Side-chain swaps in a nanobody against an ATP-binding cassette domain-containing protein

The target was an ATP-binding cassette domain-containing protein from Bacilli: MSIYLNNLQKKNKNIVLFNSLNFNIPNGLYRLVGKNGVGKSTLLKLISGLDTSYTGKIVISGKRCLYLDSYPIGISPFSIKENLEILFTTFSIVPNIIQWEKLESFFSGTLNTPYGKASLGTKMKLGLSLLFFDIWDVILIDETFSPIDTDSLQLIAEDLCIKSKKNDLSIIYVAHSLNNETLLTKSNILELQEGILSWKNTNLL

The starting nanobody, numbered sequentially rather than by an antibody scheme, was: QVQLVESGGGLVQAGGSLRLSCAASGFTRSPYFMYWYRQAPGKEREWVAAINVGGDRIEYADSVKGRFTISRDNAKNTVYLQMNSLKPEDTAVYYCYVFESRRYWGQGTQVTVSA

Folding the sequences together gives this model.
């Protein structure tokens, strides 16, 4: 699985973000880094198909792309558990016993909490729980980790590291502040600077 | 390419009715859930109603129960909001919303309810 950017050109009204960007992102786990305003969120939205205002080509060799941003995806009249069941039905997911035990641990006893009364961290876990299932060809995470507690982030980090090695899957995340040793040491670094992508690999240091 | 386009908004006197529509295109199959949200001036966007693809799970915000009816036509890939007994408090921009691997919002349609 890979993501091909071919002659990608993108500008917002005032700013050229990408001018003939050519890049191949193979399967793996990537932290996308760069200065604020450089175009990280725009790049993820382009890859996800949320933003189609560009020229050139974006080619993804799979069909299932998950894009999670900093906005929670749950629905107010339902409990956390009911929101999970809606998401699982939407994606034809049937969790087995081990997967349910992982989800119960991940939500730390909040499954019966009404969504509207849940913390932001718990609300964001709804979308993040979709990462635990082998249905995605591309996963794009745009500042979703910020409100997540340390133990829950570690659970996500371990799962992503395993999936990135065993599955034909591309995972790209943006996290302005990241304090998780597993992600810091296991992620390949992809740097965006002045409309150009380049490899930085902290694991070689 | 997914698009959500709302229509049917307008100016109406209190006690009146409006019917909003949201046409969804670019999905490979009908979205599993479709939602209405609204945003009044100076307020955060709030959920109004939800309907699943089968039409057998329907939910409303307490503020609109008994007055608003959500429905959908899967052949047209369209969700509707019938709004009866409108109040000035219902004045807002009404948005169609879907989550299918990512969040999709429509551009919104203005509803204004005069006293």
């Amino acid at each position: 699985m890979s993501i091909y950017l071919n002659n990608l050109q993108k500008k917002n009204k005032n700013i050229v973000l990408f001018n003939s960007l050519n890049f191949n992102i193979p399967n793996g786990l990537y932290r996308l880094v760069g200065k604020n305003g450089v175009g990280k969120s725009t790049l993820l939205k382009l890859i996800s198909g949320l933003d189609t205002s560009y020229t050139g080509k974006i080619v993804i060799s799979g069909k299932r792309c998950l894009y999670l941003d900093s906005y929670p995806i749950g629905i107010s009249p339902f409990s956390i558990k009911e929101n999970l069941e809606i998401l699982f039905t939407t994606f034809s997911i049937v969790p087995n016993i081990i997967q349910w035990e992982k989800l119960e641990s991940f939500f730390s006893g909040t499954l019966n909490t009404p969504y509207g009364k849940a913390s932001l961290g718990t609300k964001m876990k709804l979308g993040l729980s979709l990462l635990f299932f082998d249905i995605w060809d591309v996963i794009l995470i745009d500042e979703t980790f910020s409100p997540i507690d340390t133990d829950s982030l570690q659970l996500i980090a371990e799962d992503l590291c395993i999936k990135s090695k065993k599955n034909d899957l591309s995972i790209i995340y943006v996290a302005h502040s990241l304090n998780n040793e597993t992600l810091l040491t296991k992620s390949n670094i992809l740097e965006l600077q002045e409309g150009i992508l380049s490899w930085k690999n902290t694991n070689l240091l | 390419q997914v698009q959500l386009v709302e229509s049917g908004g307008g100016l109406v006197q209190a006690g009146g009715s409006l019917r909003l529509s949201c046409a969804a295109s670019g999905f490979t199959r009908s979205p599993y859930f479709m939602y209405w949200y609204r945003q009044a001036p100076g307020k955060e966007r709030e959920w109004v109603a939800a309907i699943n693809v089968g039409g057998d799970r329907i939910e409303y915000a307490d503020s609109v129960k008994g007055r608003f009816t959500i429905s959908r036509d899967n052949a047209k890939n369209t969700v509707y909001l019938q709004m009866n007994s409108l109040k000035p408090e219902d004045t807002a921009v009404y948005y169609c919303y879907v989550f299918e691997s990512r969040r999709y919002w429509g551009q919104g349609t203005q509803v204004t309810v005069s006293a």

Every structure and effect on binding here was a computed best guess, and none was measured.

1. The first variant swapped binder Phe99 to Leu in CDR3, where the ring lay against target Ile73, Leu87, Phe91 and Leu130. Predicted affinity went down, and the parent sequence stayed. The nanobody could no longer be placed reliably, perhaps because this hydrophobic patch needed a large ring.

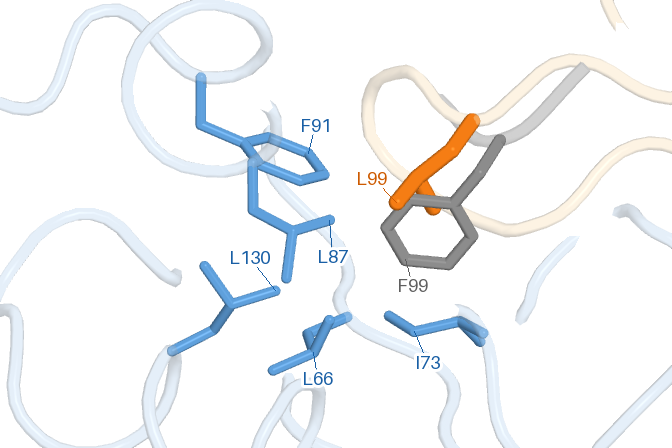
Binder Phe99 to Leu, with the old side chain gray, the new one orange, and target residues including Ile73, Leu87 and Phe91 blue. Each close-up shows one of several predicted models, with close polar atoms joined by dashes; the text follows the consensus of the predictions, so the two can differ.

2. Next came Ser101 to Lys, at a CDR3 residue whose backbone hydrogen-bonded to that of target Tyr67. This likely made a looser binder than the parent sequence and was dropped. No dependable pose emerged; the long side chain may have hindered the backbone pairing.

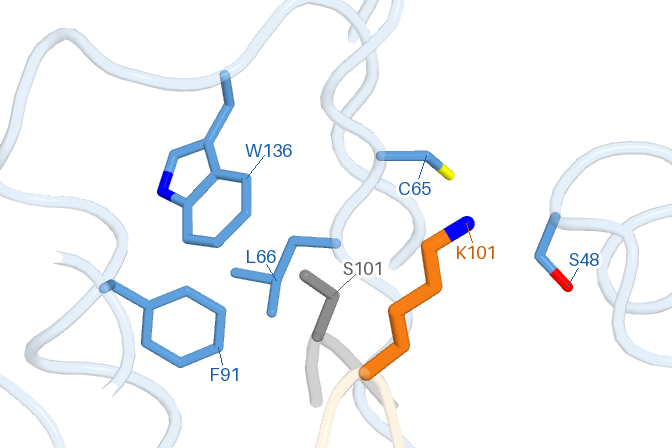
Ser101 to Lys, near target Cys65, Leu66 and Phe91.

3. Ser101 to Ile was paired with Arg103 to Ile. The serine bonded to target Tyr67, while the arginine formed a salt bridge with target Asp69 and touched Tyr71 and Ile73. With both in place, predicted binding was weaker, and neither was kept. The pose was uncertain, and either swap could have been responsible.

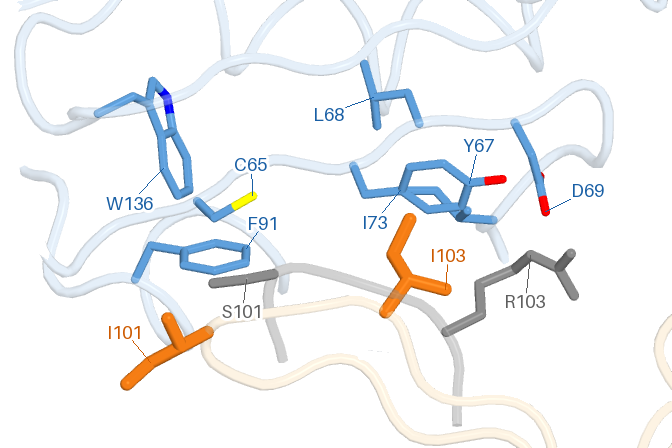
Ser101 to Ile and Arg103 to Ile, near target Tyr67, Asp69 and Ile73.

4. Ser30 to Arg changed a CDR1 residue with no lasting contact, while Phe99 to Pro took the ring off the target's hydrophobic patch. The short version: likely worse binding, so the parent sequence stood. No clear pose remained, plausibly because nothing replaced the ring, though the swaps were not separated.

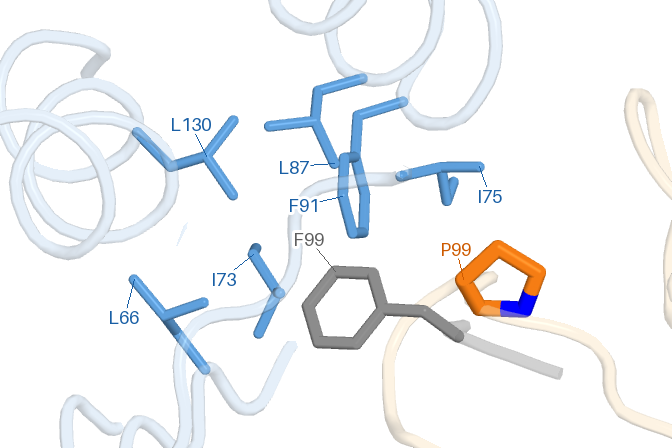
Phe99 to Pro, near target Ile73, Leu87, Phe91 and Leu130.

5. Arg102 to Asn shortened a CDR3 residue that hydrogen-bonded to the backbone of target Ser48 and Cys65 and lay against Ser48, Leu50 and Tyr67. What it did, basically, was leave predicted binding as it was, and it was not adopted. Asparagine touched only target Leu50, suggesting that arginine's wider reach brought little net benefit.

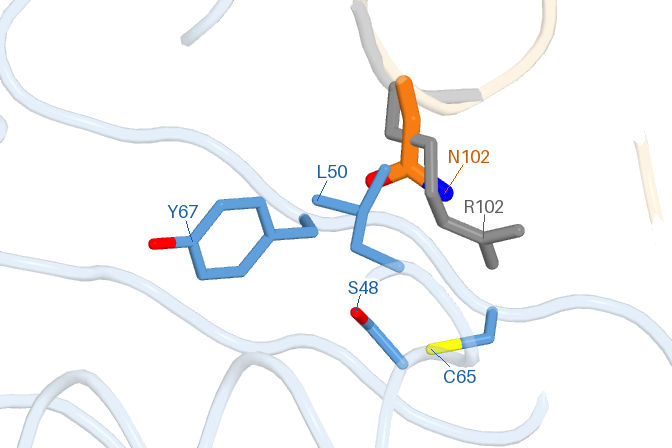
Arg102 to Asn, near target Ser48, Leu50, Cys65 and Tyr67.

6. Glu59 to Ala trimmed a CDR2 side chain resting on target Pro77 and Phe78. Following this swap, the nanobody was predicted to bind more tightly and became the parent sequence. Alanine kept the Phe78 contact, and binder Tyr32, Phe33 and Trp47 gained target Ile86, Ile75 and Ser76, respectively. Removing a charge from a nonpolar surface probably allowed a closer fit.

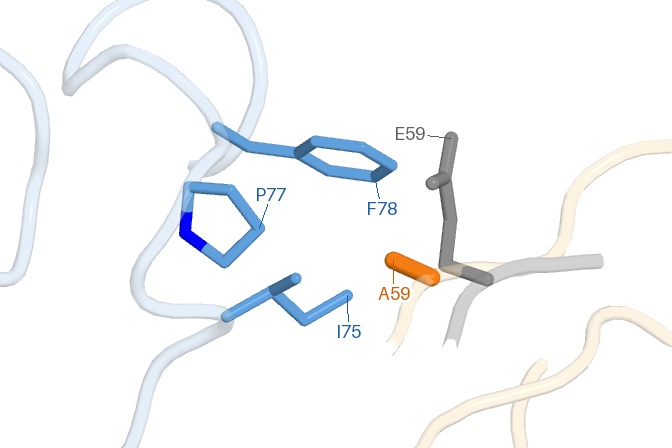
Glu59 to Ala, near target Ile75, Pro77 and Phe78.

7. Arg57 to Asp, in CDR2, came with Arg103 to Lys. The first arginine touched target Ile86; the second held target Asp69 by a salt bridge, bonded to the Tyr71 backbone, and leaned on Tyr71 and Ile73. Predicted affinity went sharply down, and both were discarded. With no trustworthy pose, the charge reversal and lysine's more limited hydrogen bonding both remained possible causes.

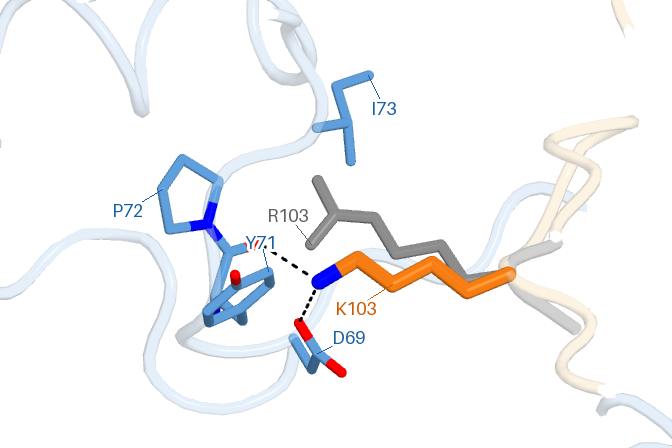
Arg103 to Lys, near target Asp69, Tyr71 and Ile73.

8. Arg102 to Asn returned, with the arginine now touching target Ser48, Gly49 and Leu50 and bonding to the Ser48 backbone. The swap likely made a tighter binder and was carried forward. Asparagine kept that bond and the Leu50 contact. Since only binder Ala59 distinguished this from variant 5, an altered fit may have suited the shorter side chain.

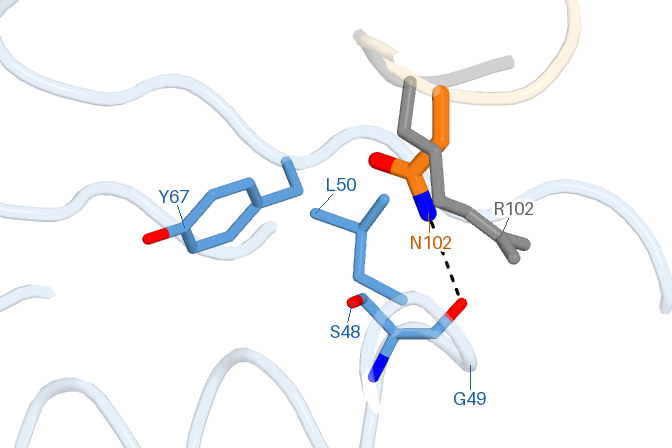
Arg102 to Asn, near target Ser48, Gly49 and Leu50.

9. Phe99 to Pro was combined with Arg103 to Phe. The old ring covered target Leu87, Phe91 and Leu130, and the arginine bonded to target Asp69 and Tyr71. With both in place, modelled binding was stronger, and both joined the parent sequence. Proline touched target Thr90, while the new phenylalanine reached target Leu66, Leu68, Ile73, Leu87, Phe91 and Leu130. Position 103 had apparently taken over the hydrophobic patch, which would explain why proline was tolerated here.

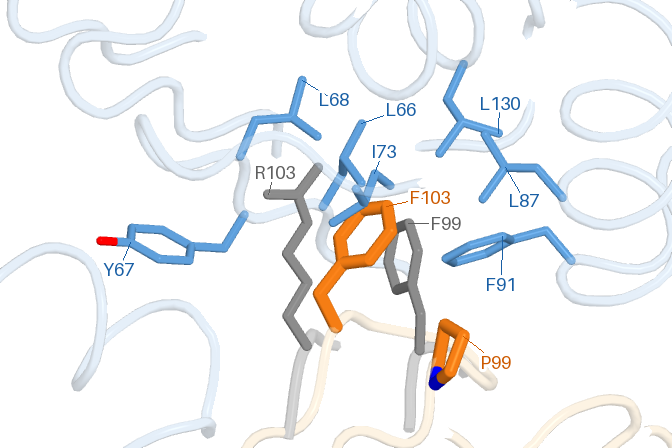
Phe99 to Pro and Arg103 to Phe, near target Leu68, Ile73, Leu87 and Phe91.

10. Phe33 to Trp enlarged a CDR1 ring lying on target Ile75 and Ile86, and Pro99 to Leu changed the residue against target Thr90. Basically, the pair left predicted binding unchanged and was not kept. Tryptophan added target Phe78 and leucine added target Leu87, so extra contacts did not guarantee a gain.

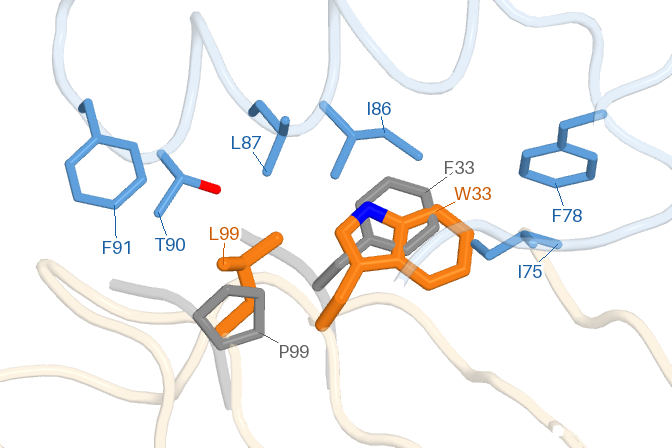
Phe33 to Trp and Pro99 to Leu, near target Ile75, Phe78, Leu87 and Thr90.

11. Tyr35 to Phe removed the hydroxyl from a CDR1 ring against target Ile75. In short: likely much worse binding, so tyrosine stayed. The ring still met Ile75, but binder Phe33 and Ala50 lost that residue, and binder Tyr32 lost target Ile86. The contacts did not reveal why a hydroxyl should matter so much.

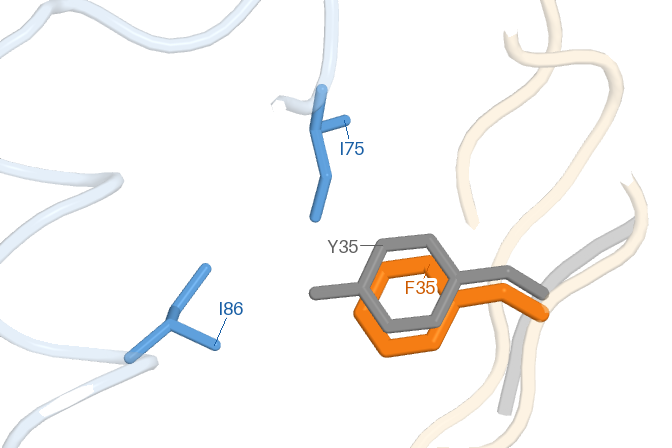
Tyr35 to Phe, near target Ile75 and Ile86.

12. Glu100 to Ala and Ser101 to Asp moved a negative charge along CDR3. The glutamate only grazed target Thr90, and the serine brushed target Cys65, Phe91 and Trp136. Following these swaps, the nanobody was expected to bind more tightly, and both were retained. Alanine skimmed target Thr90 and Phe91, and aspartate Cys65 and Phe91, contacts too faint to explain the gain.

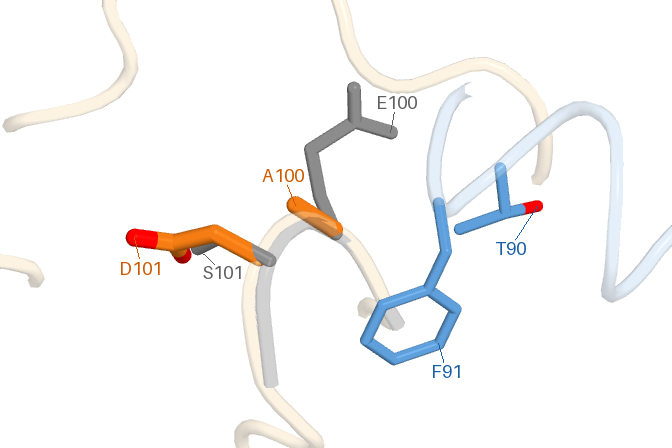
Glu100 to Ala and Ser101 to Asp, near target Thr90 and Phe91.

13. Phe103 to Val shrank the side chain seated among target Leu68, Ile73, Leu87, Phe91 and Leu130. Predicted affinity fell steeply, and the parent sequence stood. Valine made only glancing contact with target Leu50, Tyr67 and Phe91, and was presumably too short to cover the patch.

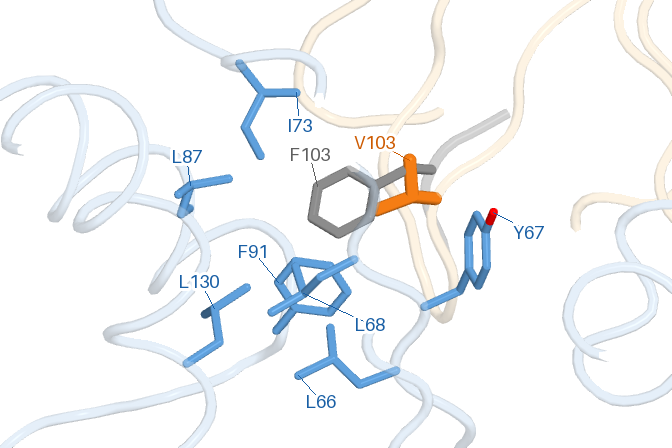
Phe103 to Val, near target Leu68, Ile73, Leu87 and Phe91.

14. Phe33 to Leu came with Ala50 to Tyr in CDR2. Both old residues touched target Ile75, and the phenylalanine also met Ile86. The pair likely made a far looser binder and was dropped. Tyrosine reached target Ile75 and Phe78, but leucine only grazed Ile86 and Thr90, and binder Tyr32 lost target Ile86 and Thr89. The missing ring, the added bulk or both may have unseated CDR1.

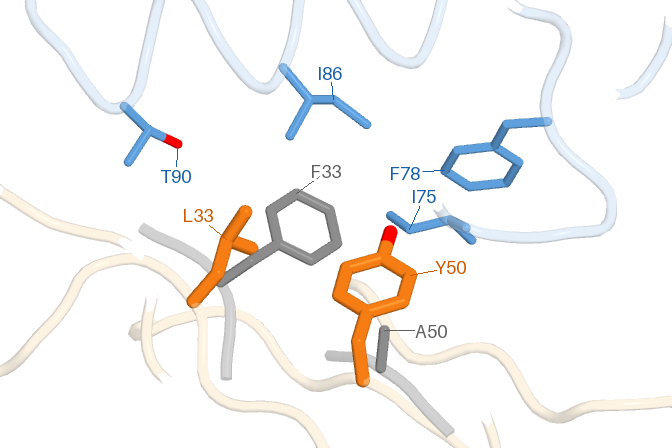
Phe33 to Leu and Ala50 to Tyr, near target Ile75, Phe78 and Ile86.

15. Tyr35 to Phe was repeated, with the tyrosine still against target Ile75. With this swap in place, predicted binding about matched the parent sequence, which was retained. Phenylalanine kept the contact, and its neighbours kept theirs. The contrast with variant 11 suggested that the hydroxyl's importance depended on binder positions 100 and 101.

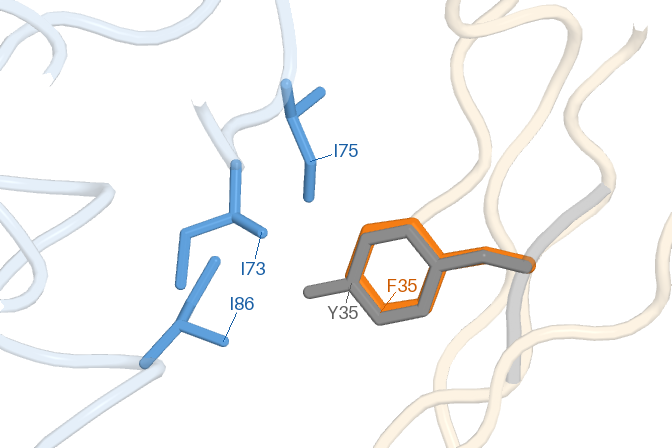
Tyr35 to Phe, near target Ile73, Ile75 and Ile86.

16. Phe33 to Leu, over target Ile75 and Ile86, was paired with Tyr97 to Phe, where CDR3 met target Ile73. The short version: likely worse binding, and neither was kept. The new phenylalanine held Ile73, but leucine scarcely reached Ile86. Despite new framework contacts, binder Tyr32 again lost its partners and binder Arg57 lost target Phe78, pointing tentatively to weaker support from position 33.

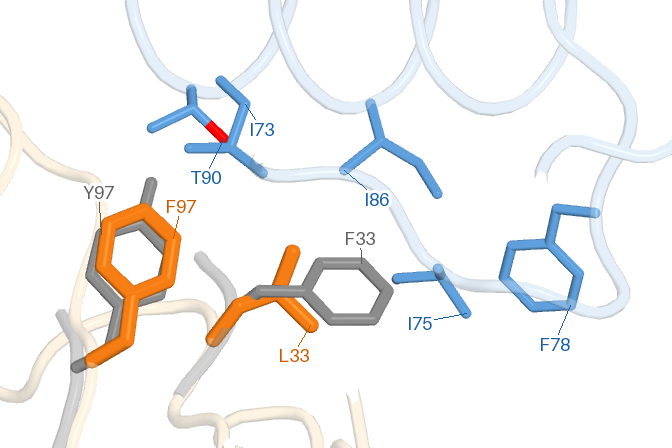
Phe33 to Leu and Tyr97 to Phe, near target Ile73, Ile75 and Ile86.

17. Phe33 to Leu then came with Tyr97 to Met, replacing the same rings on target Ile75, Ile86 and Ile73. What this did, basically, was reduce predicted binding, so the parent sequence stayed. Methionine held Ile73, leucine only brushed target Ile86 and Thr90, and binder Tyr32 and Ala50 lost contacts. Leucine was the common suspect, though it was never tested alone.

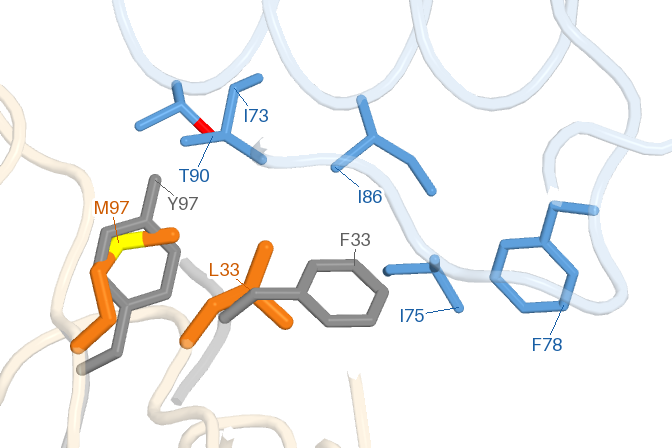
Phe33 to Leu and Tyr97 to Met, near target Ile73, Ile75 and Ile86.

18. Asp101 to Asn neutralized a residue lightly touching target Cys65 and Phe91, while Phe103 to Ile replaced the ring on the hydrophobic patch. Following these swaps, the nanobody was predicted to bind far less tightly, and both were discarded. Asparagine stayed peripheral, and isoleucine merely skimmed the patch, missing target Leu87 and Leu130. The resemblance to valine suggested that losing the ring mattered, although the lost charge could have contributed.

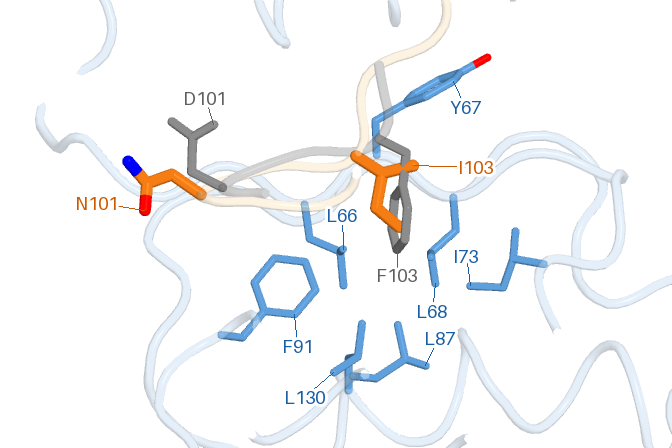
Asp101 to Asn and Phe103 to Ile, near target Leu68, Leu87, Phe91 and Leu130.

The best design was variant 12, carrying Glu59 to Ala, Phe99 to Pro, Glu100 to Ala, Ser101 to Asp, Arg102 to Asn and Arg103 to Phe. Its interface was modelled with confidence, and its predicted binding was far better than the starting nanobody's.

Its sequence was: QVQLVESGGGLVQAGGSLRLSCAASGFTRSPYFMYWYRQAPGKEREWVAAINVGGDRIAYADSVKGRFTISRDNAKNTVYLQMNSLKPEDTAVYYCYVPADNFYWGQGTQVTVSA

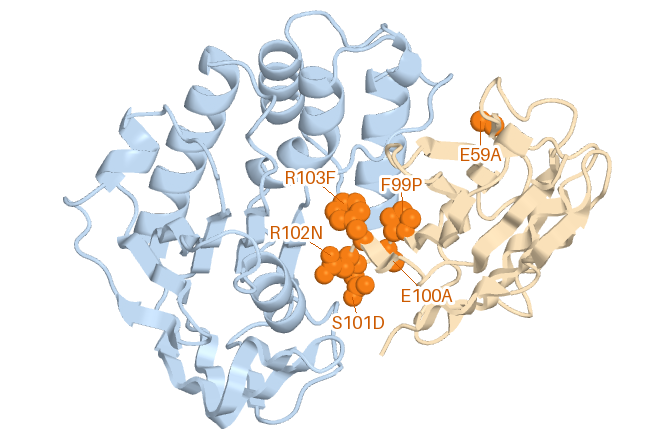
The whole final complex, with the target pale blue, the binder pale orange, and side chains that differ from the start as orange spheres.

Above all, the predictions favored an aromatic ring on the target's patch of Leu68, Ile73, Leu87, Phe91 and Leu130, best supplied by binder Phe103 alongside Pro99. They also favored binder aromatics at 32, 33, 35 and 47 across target Ile75, Pro77 and Ile86, with binder Tyr97 on target Ile73. Around this core, the preferred binder residues were a small, uncharged Ala59 by target Phe78, a compact, polar Asn102 by target Leu50, and Ala100 paired with Asp101.

The predictions argued against leaving the patch to a smaller aliphatic side chain, and against every combination with leucine at binder position 33. Aspartate at binder 57 fared badly in its one pairing, and removing the hydroxyl of binder Tyr35 was neutral at best.